The target was a Rieske domain-containing protein from an unclassified Mycobacterium.

Target sequence: MTAADAGRWQAVLGDATALPAEGQSCVYEADGRRIAVFNVGGELHAIDDTCTHRPASLSEDGELDDGVLVCGWHGSMFELATGKNVGPPACDALRTYDLEIDDSVLAVERG

Starting minibinder: SMEFFSEEEAKEFKEEIKEIGFEEFLEIFKERLKEWKEYAKENLGEKTLKYFNKYVNAQRKILDELKAQN

Predicted complex (target, then binder):
Amino acid sequence: MTAADAGRWQAVLGDATALPAEGQSCVYEADGRRIAVFNVGGELHAIDDTCTHRPASLSEDGELDDGVLVCGWHGSMFELATGKNVGPPACDALRTYDLEIDDSVLAVERG
Amino acid sequence: SMEFFSEEEAKEFKEEIKEIGFEEFLEIFKERLKEWKEYAKENLGEKTLKYFNKYVNAQRKILDELKAQN
């Protein structure tokens, strides 16, 4: 009882064998959120899949270039590692998640 | 495969901003623009910087048009 004790949102995404391989991404729906996981250079990055401007899928409709995620609808940009908004028209950051991995994958929203 | 705003996309953007709150969005955009441009110059690769400049310039033109209508 660690993240739940701190009041942070968390949910089980699924089985650890379903995580994306290098250079790939997967989308999970868990507890009302749509979460994309990207595998870049062997590192897993978990973020909201939905652009903060319009409900575009960043993994399906977007493009990743040099660690910057570009929304395919109107060009909003986000830093993958931090979720920071780095280009308009979105003005808010993406939520990002830490992953706790054993037999299953637990996503814990970062503070 | 990122393309510059079409006229249909520009129209959709205008309608969207009016729904959300044009004056609020415009104020945020003006406040954040320097930060976005500084990040882009320091951190984006050539391809992404080209897209950034095209999108930002198109968005500024649309916002200027909407402001001039009142």
């Amino acid at each position: 009882m660690t993240a739940a004790d701190a009041g942070r949102w968390q949910a089980v995404l699924g089985d650890a064998t379903a995580l994306p391989a290098e250079g790939q991404s997967c989308v999970y729906e868990a507890d009302g959120r749509r979460i994309a996981v990207f595998n870049v250079g062997g590192e897993l990055h978990a973020i909201d899949d939905t652009c903060t401007h319009r409900p575009a899928s960043l993994s399906e409709d977007g493009e990743l270039d040099d660690g910057v995620l570009v929304c395919g609808w109107h060009g909003s940009m986000f830093e993958l590692a931090t979720g920071k908004n780095v280009g308009p028209p979105a003005c808010d950051a993406l939520r990002t998640y830490d992953l706790e991995i054993d037999d299953s994958v637990l996503a814990v929203e970062r503070g | 495969s990122m393309e510059f705003f079409s006229e249909e996309e520009a129209k959709e953007f205008k309608e969207e901003i009016k729904e959300i709150g044009f004056e609020e969005f415009l104020e945020i955009f003006k406040e954040r623009l320097k930060e976005w441009k500084e990040y882009a110059k320091e951190n984006l690769g050539e391809k992404t910087l080209k897209y950034f400049n095209k999108y930002v310039n198109a968005q500024r033109k649309i916002l200027d048009e909407l402001k001039a209508q009142n």

Every structure and every verdict on binding here came from computation, and none was measured.

The first design substituted Q to E at position 59 of the binder, a swap predicted to leave it a weaker binder of the target. Both side chains, projecting from helix 3, rested against the target's P88 and P89, so the contacts alone did not explain the loss. Perhaps the new charge was costly beside nonpolar proline rings, which offer it no partner. The starting sequence remained the reference, the best design so far.

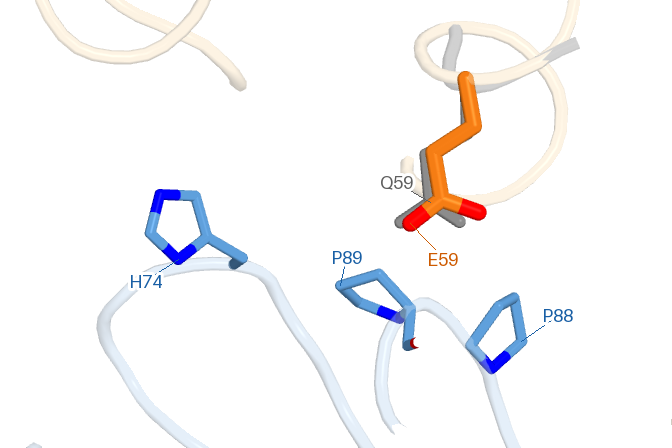
Q to E at position 59 near target H74, P88 and P89, with the old side chain gray, the new one orange and target residues blue. Here and below, any dashes link polar atoms that lie close in one sampled model; some don't hold up in repeat predictions, and the text doesn't count them.

Next we looked at G to N at position 45, T to R at position 48 and Q to F at position 59. The predicted call was greatly reduced binding. No reliable bound arrangement emerged, leaving no new contacts to inspect. In the reference, the binder's T48 on helix 3 had hydrogen-bonded to target D65 and leaned on target M77. A long arginine may not have fitted there, but any of the substitutions could have been responsible. None was kept.

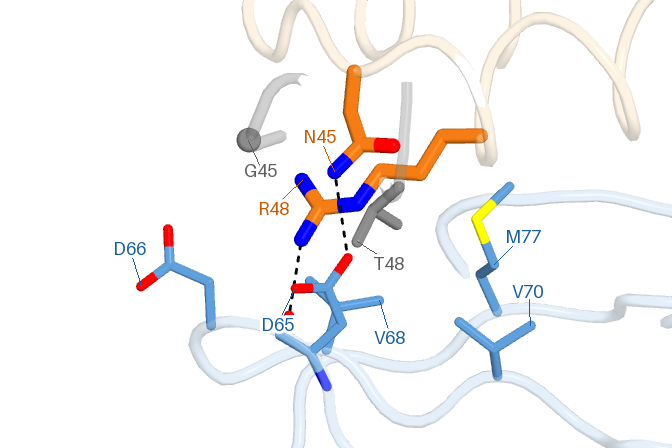
T to R at position 48 and G to N at position 45, with target D65, D66, V68, V70 and M77.

Provided L to M at position 44 was present, the binder's hold was predicted to tighten. In the loop between helices 2 and 3, leucine had touched target V68, whereas methionine reached M77 as well. The binder's T48 shifted its packing from M77 to V68. A longer, flexible side chain apparently filled this hydrophobic patch better, and the design became the reference.

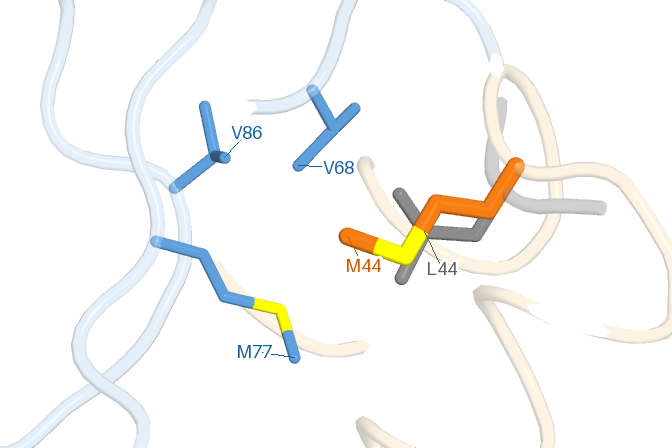
L to M at position 44, with target V68, M77 and V86.

The following design combined E to P at position 9, Y to I at position 39, F to M at position 52 and V to M at position 56. Its modelled interaction with the target suffered badly. The complex could not be placed with confidence. The binder had given up Y39's hydrogen bond to target E79 and F52's ring against target M77 and G87, while proline might have distorted helix 1. These effects could not be separated, and the reference stood.

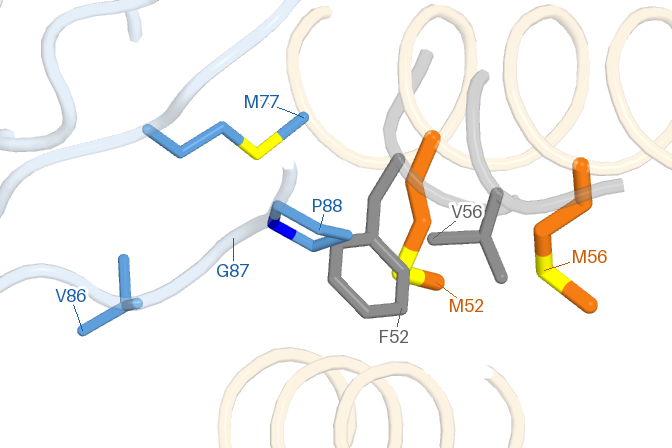
F to M at position 52 and V to M at position 56, with target M77, V86, G87 and P88.

With F to Y at position 25, G to S at position 45, Y to M at position 55 and Q to M at position 59, the predicted association seemed to improve. On the binder, Y25 in helix 2 now hydrogen-bonded to the backbone of target P89, which phenylalanine had only grazed, and S45 in the loop bonded to target D65. M55 left target H74 and G75 for P88. M59 gave up glutamine's bond to the H74 backbone in this reference but covered both target prolines. Added hydroxyls and nonpolar packing plausibly helped, though no substitution could be singled out. All were carried into the new reference.

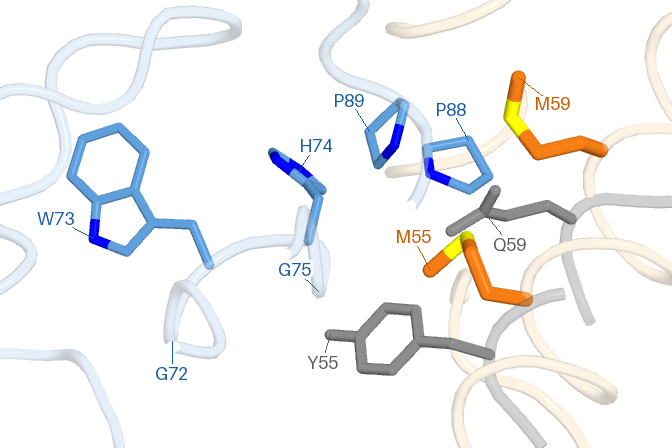
Y to M at position 55 and Q to M at position 59, with target G72, W73, H74, G75, P88 and P89.

Then came E to K at position 3, M to W at position 55 and M to E at position 59, which together probably made a far worse binder, by prediction. The binder's K3 only brushed target W73, W55 moved onto target H74 and G75, and E59 nearly lost touch with the prolines. Binder Y25 also lost its bond to P89, and binder I28 its contact with target C91. This suggested a loosening along the target's proline loop, and the set was discarded.

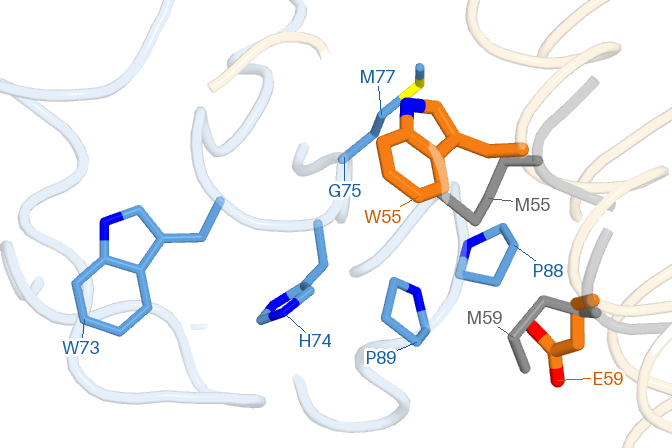
M to W at position 55 and M to E at position 59, with target W73, H74, G75, M77, P88 and P89.

Swapping in M to E at position 59 alone was predicted to leave a weaker binder. Methionine's packing against target P88 and P89 again dwindled to a glancing contact, and the bond from binder Y25 disappeared. Glutamate could therefore account for some of the preceding loss, though this drop was smaller. The reference kept M59.

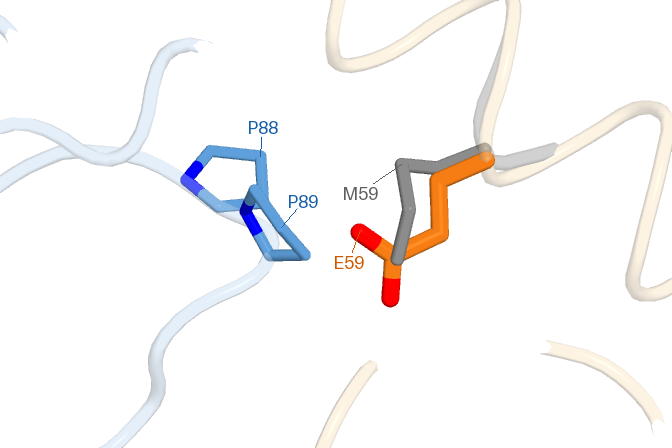
M to E at position 59, with target P88 and P89.

We then looked at E to K at position 3, E to D at position 9 and M to W at position 55, and the prediction was enhanced binding. Where glutamate had made no lasting contact, the binder's K3 lay against target W73 and hydrogen-bonded to its backbone. W55 traded target P88 for H74, while D9 stayed at the fringe. With M59 in place and D9 added, K3 and W55 thus belonged to a favorable combination, although their separate contributions were unknown. This became the reference.

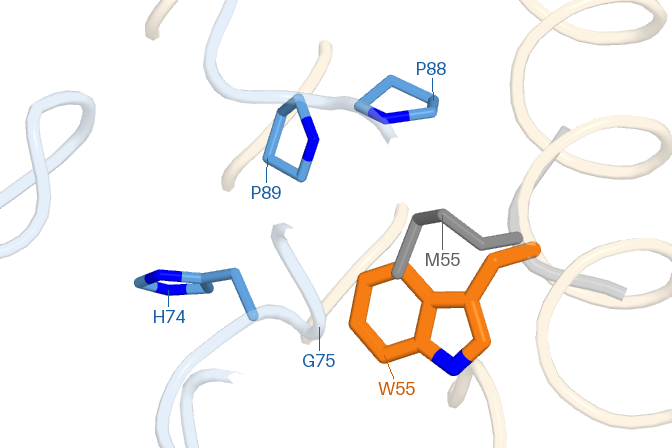
M to W at position 55, with target H74, G75, P88 and P89.

When M to E at position 59 was present in this new background, the hold was expected to loosen. Glutamate retained methionine's contacts with target P88 and P89, but binder Y25 lost both its bond to P89 and its packing on target C91. Glutamate had now fared worse than both glutamine and methionine, consistent with a site that disfavors negative charge. The reference was unchanged.

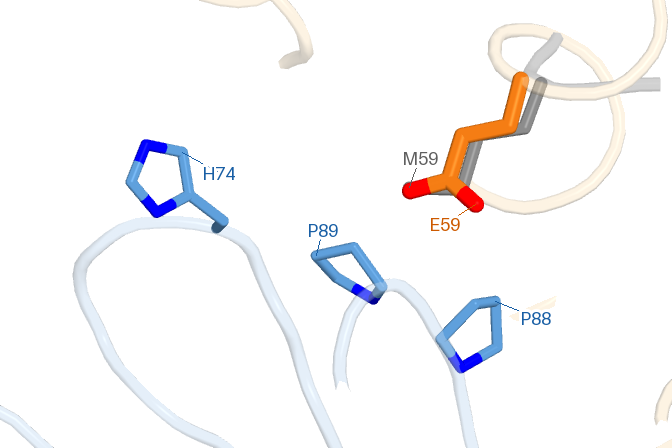
M to E at position 59, with target H74, P88 and P89.

For the variant with Y to R at position 39, the computed interaction suffered severely. Tyrosine, on helix 2, had hydrogen-bonded to target E79 while packing against E79 and V86. Arginine might have paired with that acid, yet no dependable model of the complex was obtained. Charge was apparently no replacement for the ring and its hydroxyl, so tyrosine stayed.

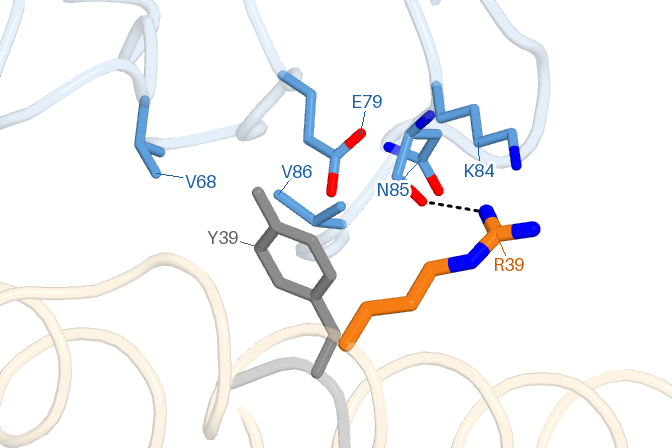
Y to R at position 39, with target V68, E79, K84, N85 and V86.

With Y to K at position 39, the predicted association seemed to deteriorate sharply. Again the binder found no convincing placement. Both flexible, positive side chains had fared poorly, suggesting that the surface at target E79 and V86 preferred a rigid, largely nonpolar partner. The reference kept Y39.

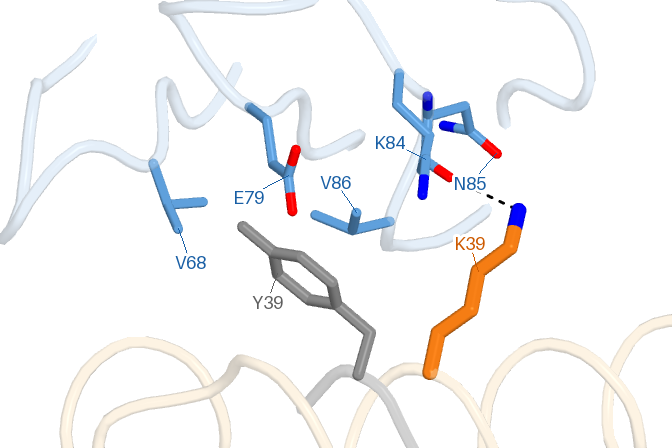
Y to K at position 39, with target V68, E79, K84, N85 and V86.

V to S at position 56 was computed to be a probably neutral change. Valine, on helix 3, had rested on target P88, which the smaller serine scarcely reached. The binder's F52 picked up a contact with that proline and may have compensated. With no clear gain, valine remained.

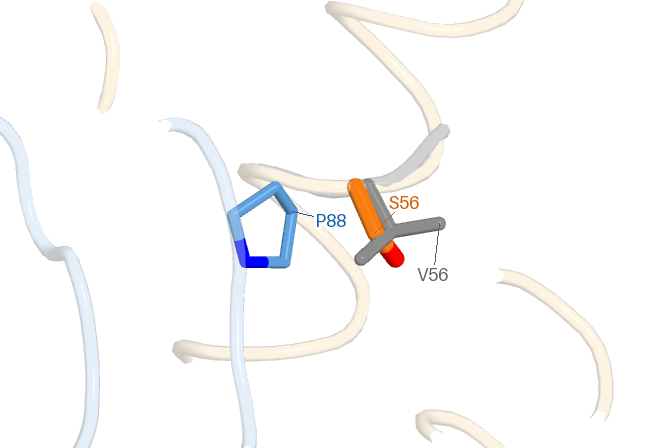
V to S at position 56, with target P88.

Swapping in M to I at position 2, Y to F at position 39, S to P at position 45 and Y to L at position 51 gave a binder predicted to be weaker. Its F39 and P45 still touched the target but lacked the hydroxyls that had bonded to E79 and D65. I2 kept its packing but lost a backbone bond to target E63. L51 reached only target M77, where tyrosine had also covered V70 and G75. Any of these losses might have mattered, and the design was set aside.

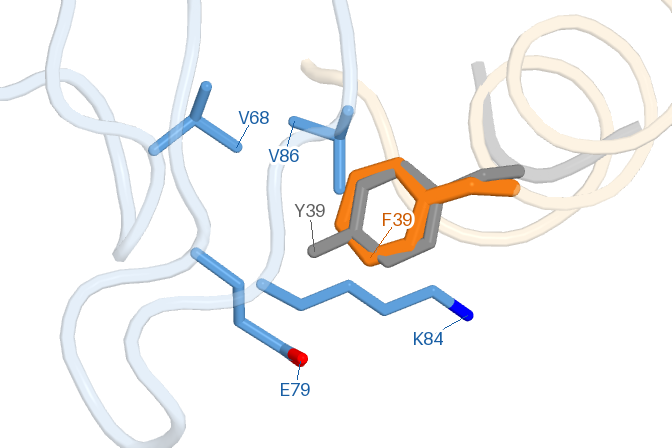
Y to F at position 39, with target V68, E79, K84 and V86.

We next looked at E to K at position 16, and the predicted call was much reduced binding. Glutamate, on helix 1, had packed against and hydrogen-bonded to target H53. Lysine made no persistent contact, perhaps because the nearby target R54 repelled it. Binder E12 also lost its bond to target H74. The reference stood.

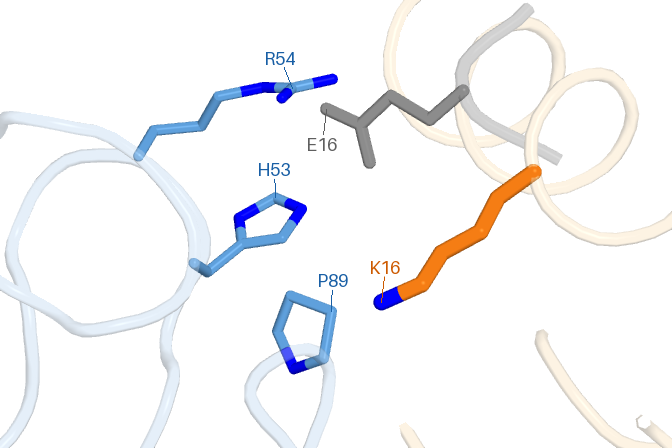
E to K at position 16, with target H53, R54 and P89.

Provided E to Y at position 16 was present, the hold was predicted to tighten. Tyrosine gave up the hydrogen bond but lay against both H53 and R54 of the target. The binder's E12 switched its bond from H74 to H53 and formed a salt bridge with R54, while binder F13 regained contact with target P89. Position 16 therefore did not need an acid. An aromatic ring seemed to suit the flat histidine and arginine groups, with a neighbor supplying the charge. This design became the reference.

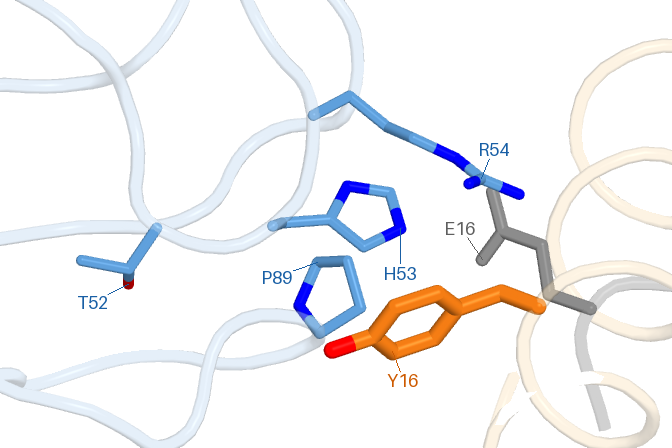
E to Y at position 16, with target T52, H53, R54 and P89.

Another design carried E to Y at position 19, K to R at position 47, T to S at position 48 and F to M at position 52. Its predicted interaction suffered heavily. The binder's R47, S48 and M52 preserved their predecessors' contacts, but Y19 lost glutamate's salt bridge to target R54, and binder E12 and F13 lost contacts too. Helix 1 may have loosened, although the blame could not be assigned to one substitution. None was adopted.

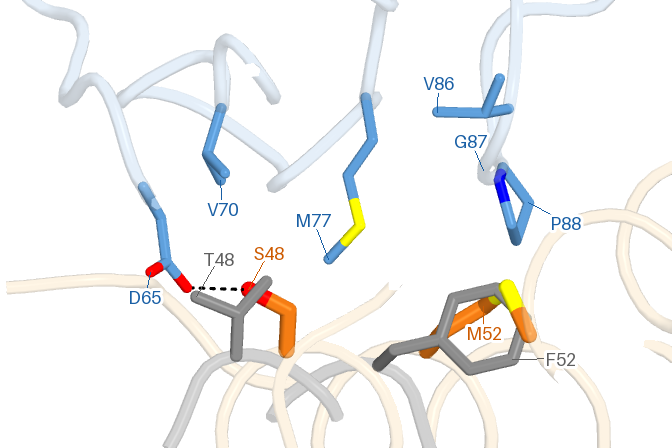
F to M at position 52 and T to S at position 48, with target D65, V70, M77, V86, G87 and P88.

With Y to K at position 51, the modelled association seemed to deteriorate. Tyrosine, on helix 3, had spread across target V70, G75 and M77. Lysine still reached V70 and M77 but missed G75, probably covering less of this nonpolar strand surface while bringing a charge to it. Tyrosine was retained.

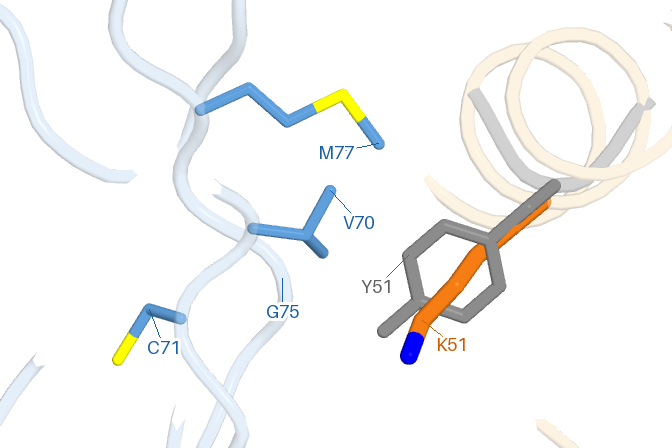
Y to K at position 51, with target V70, C71, G75 and M77.

The best design overall was therefore the reference that introduced Y16. It also carried K3, D9, Y25, M44, S45, W55 and M59, and was predicted to bind far better than the starting sequence, with a confidently modelled interface.

Its sequence was: SMKFFSEEDAKEFKEYIKEIGFEEYLEIFKERLKEWKEYAKENMSEKTLKYFNKWVNAMRKILDELKAQN

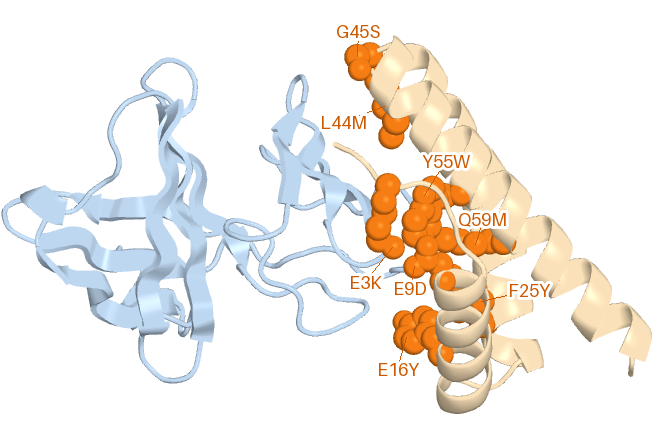
The whole final complex, with the target pale blue, the binder pale orange and side chains that differ from the start as orange spheres.

For this target, the predictions favored broad nonpolar packing bordered by polar contacts. Single substitutions gave the clearest guidance: tyrosine at binder position 39 against target E79 and V86, tyrosine at 16 against H53 and R54, methionine at 44 over V68 and M77, tyrosine at 51 across V70, G75 and M77, and an uncharged residue such as methionine at 59 beside P88 and P89. Position 56 tolerated serine.

The binder's K3, Y25, S45 and W55 were favored only within groups. Its R32 and W36 engaged the target loop from N85 to C91 but were never varied. Acids at binder positions 12 and 19 paired with target R54, and F52 lay against target M77 and G87, though none was tested alone. The predictions argued most clearly against lysine at binder positions 16, 39 and 51, arginine at 39 and glutamate at 59.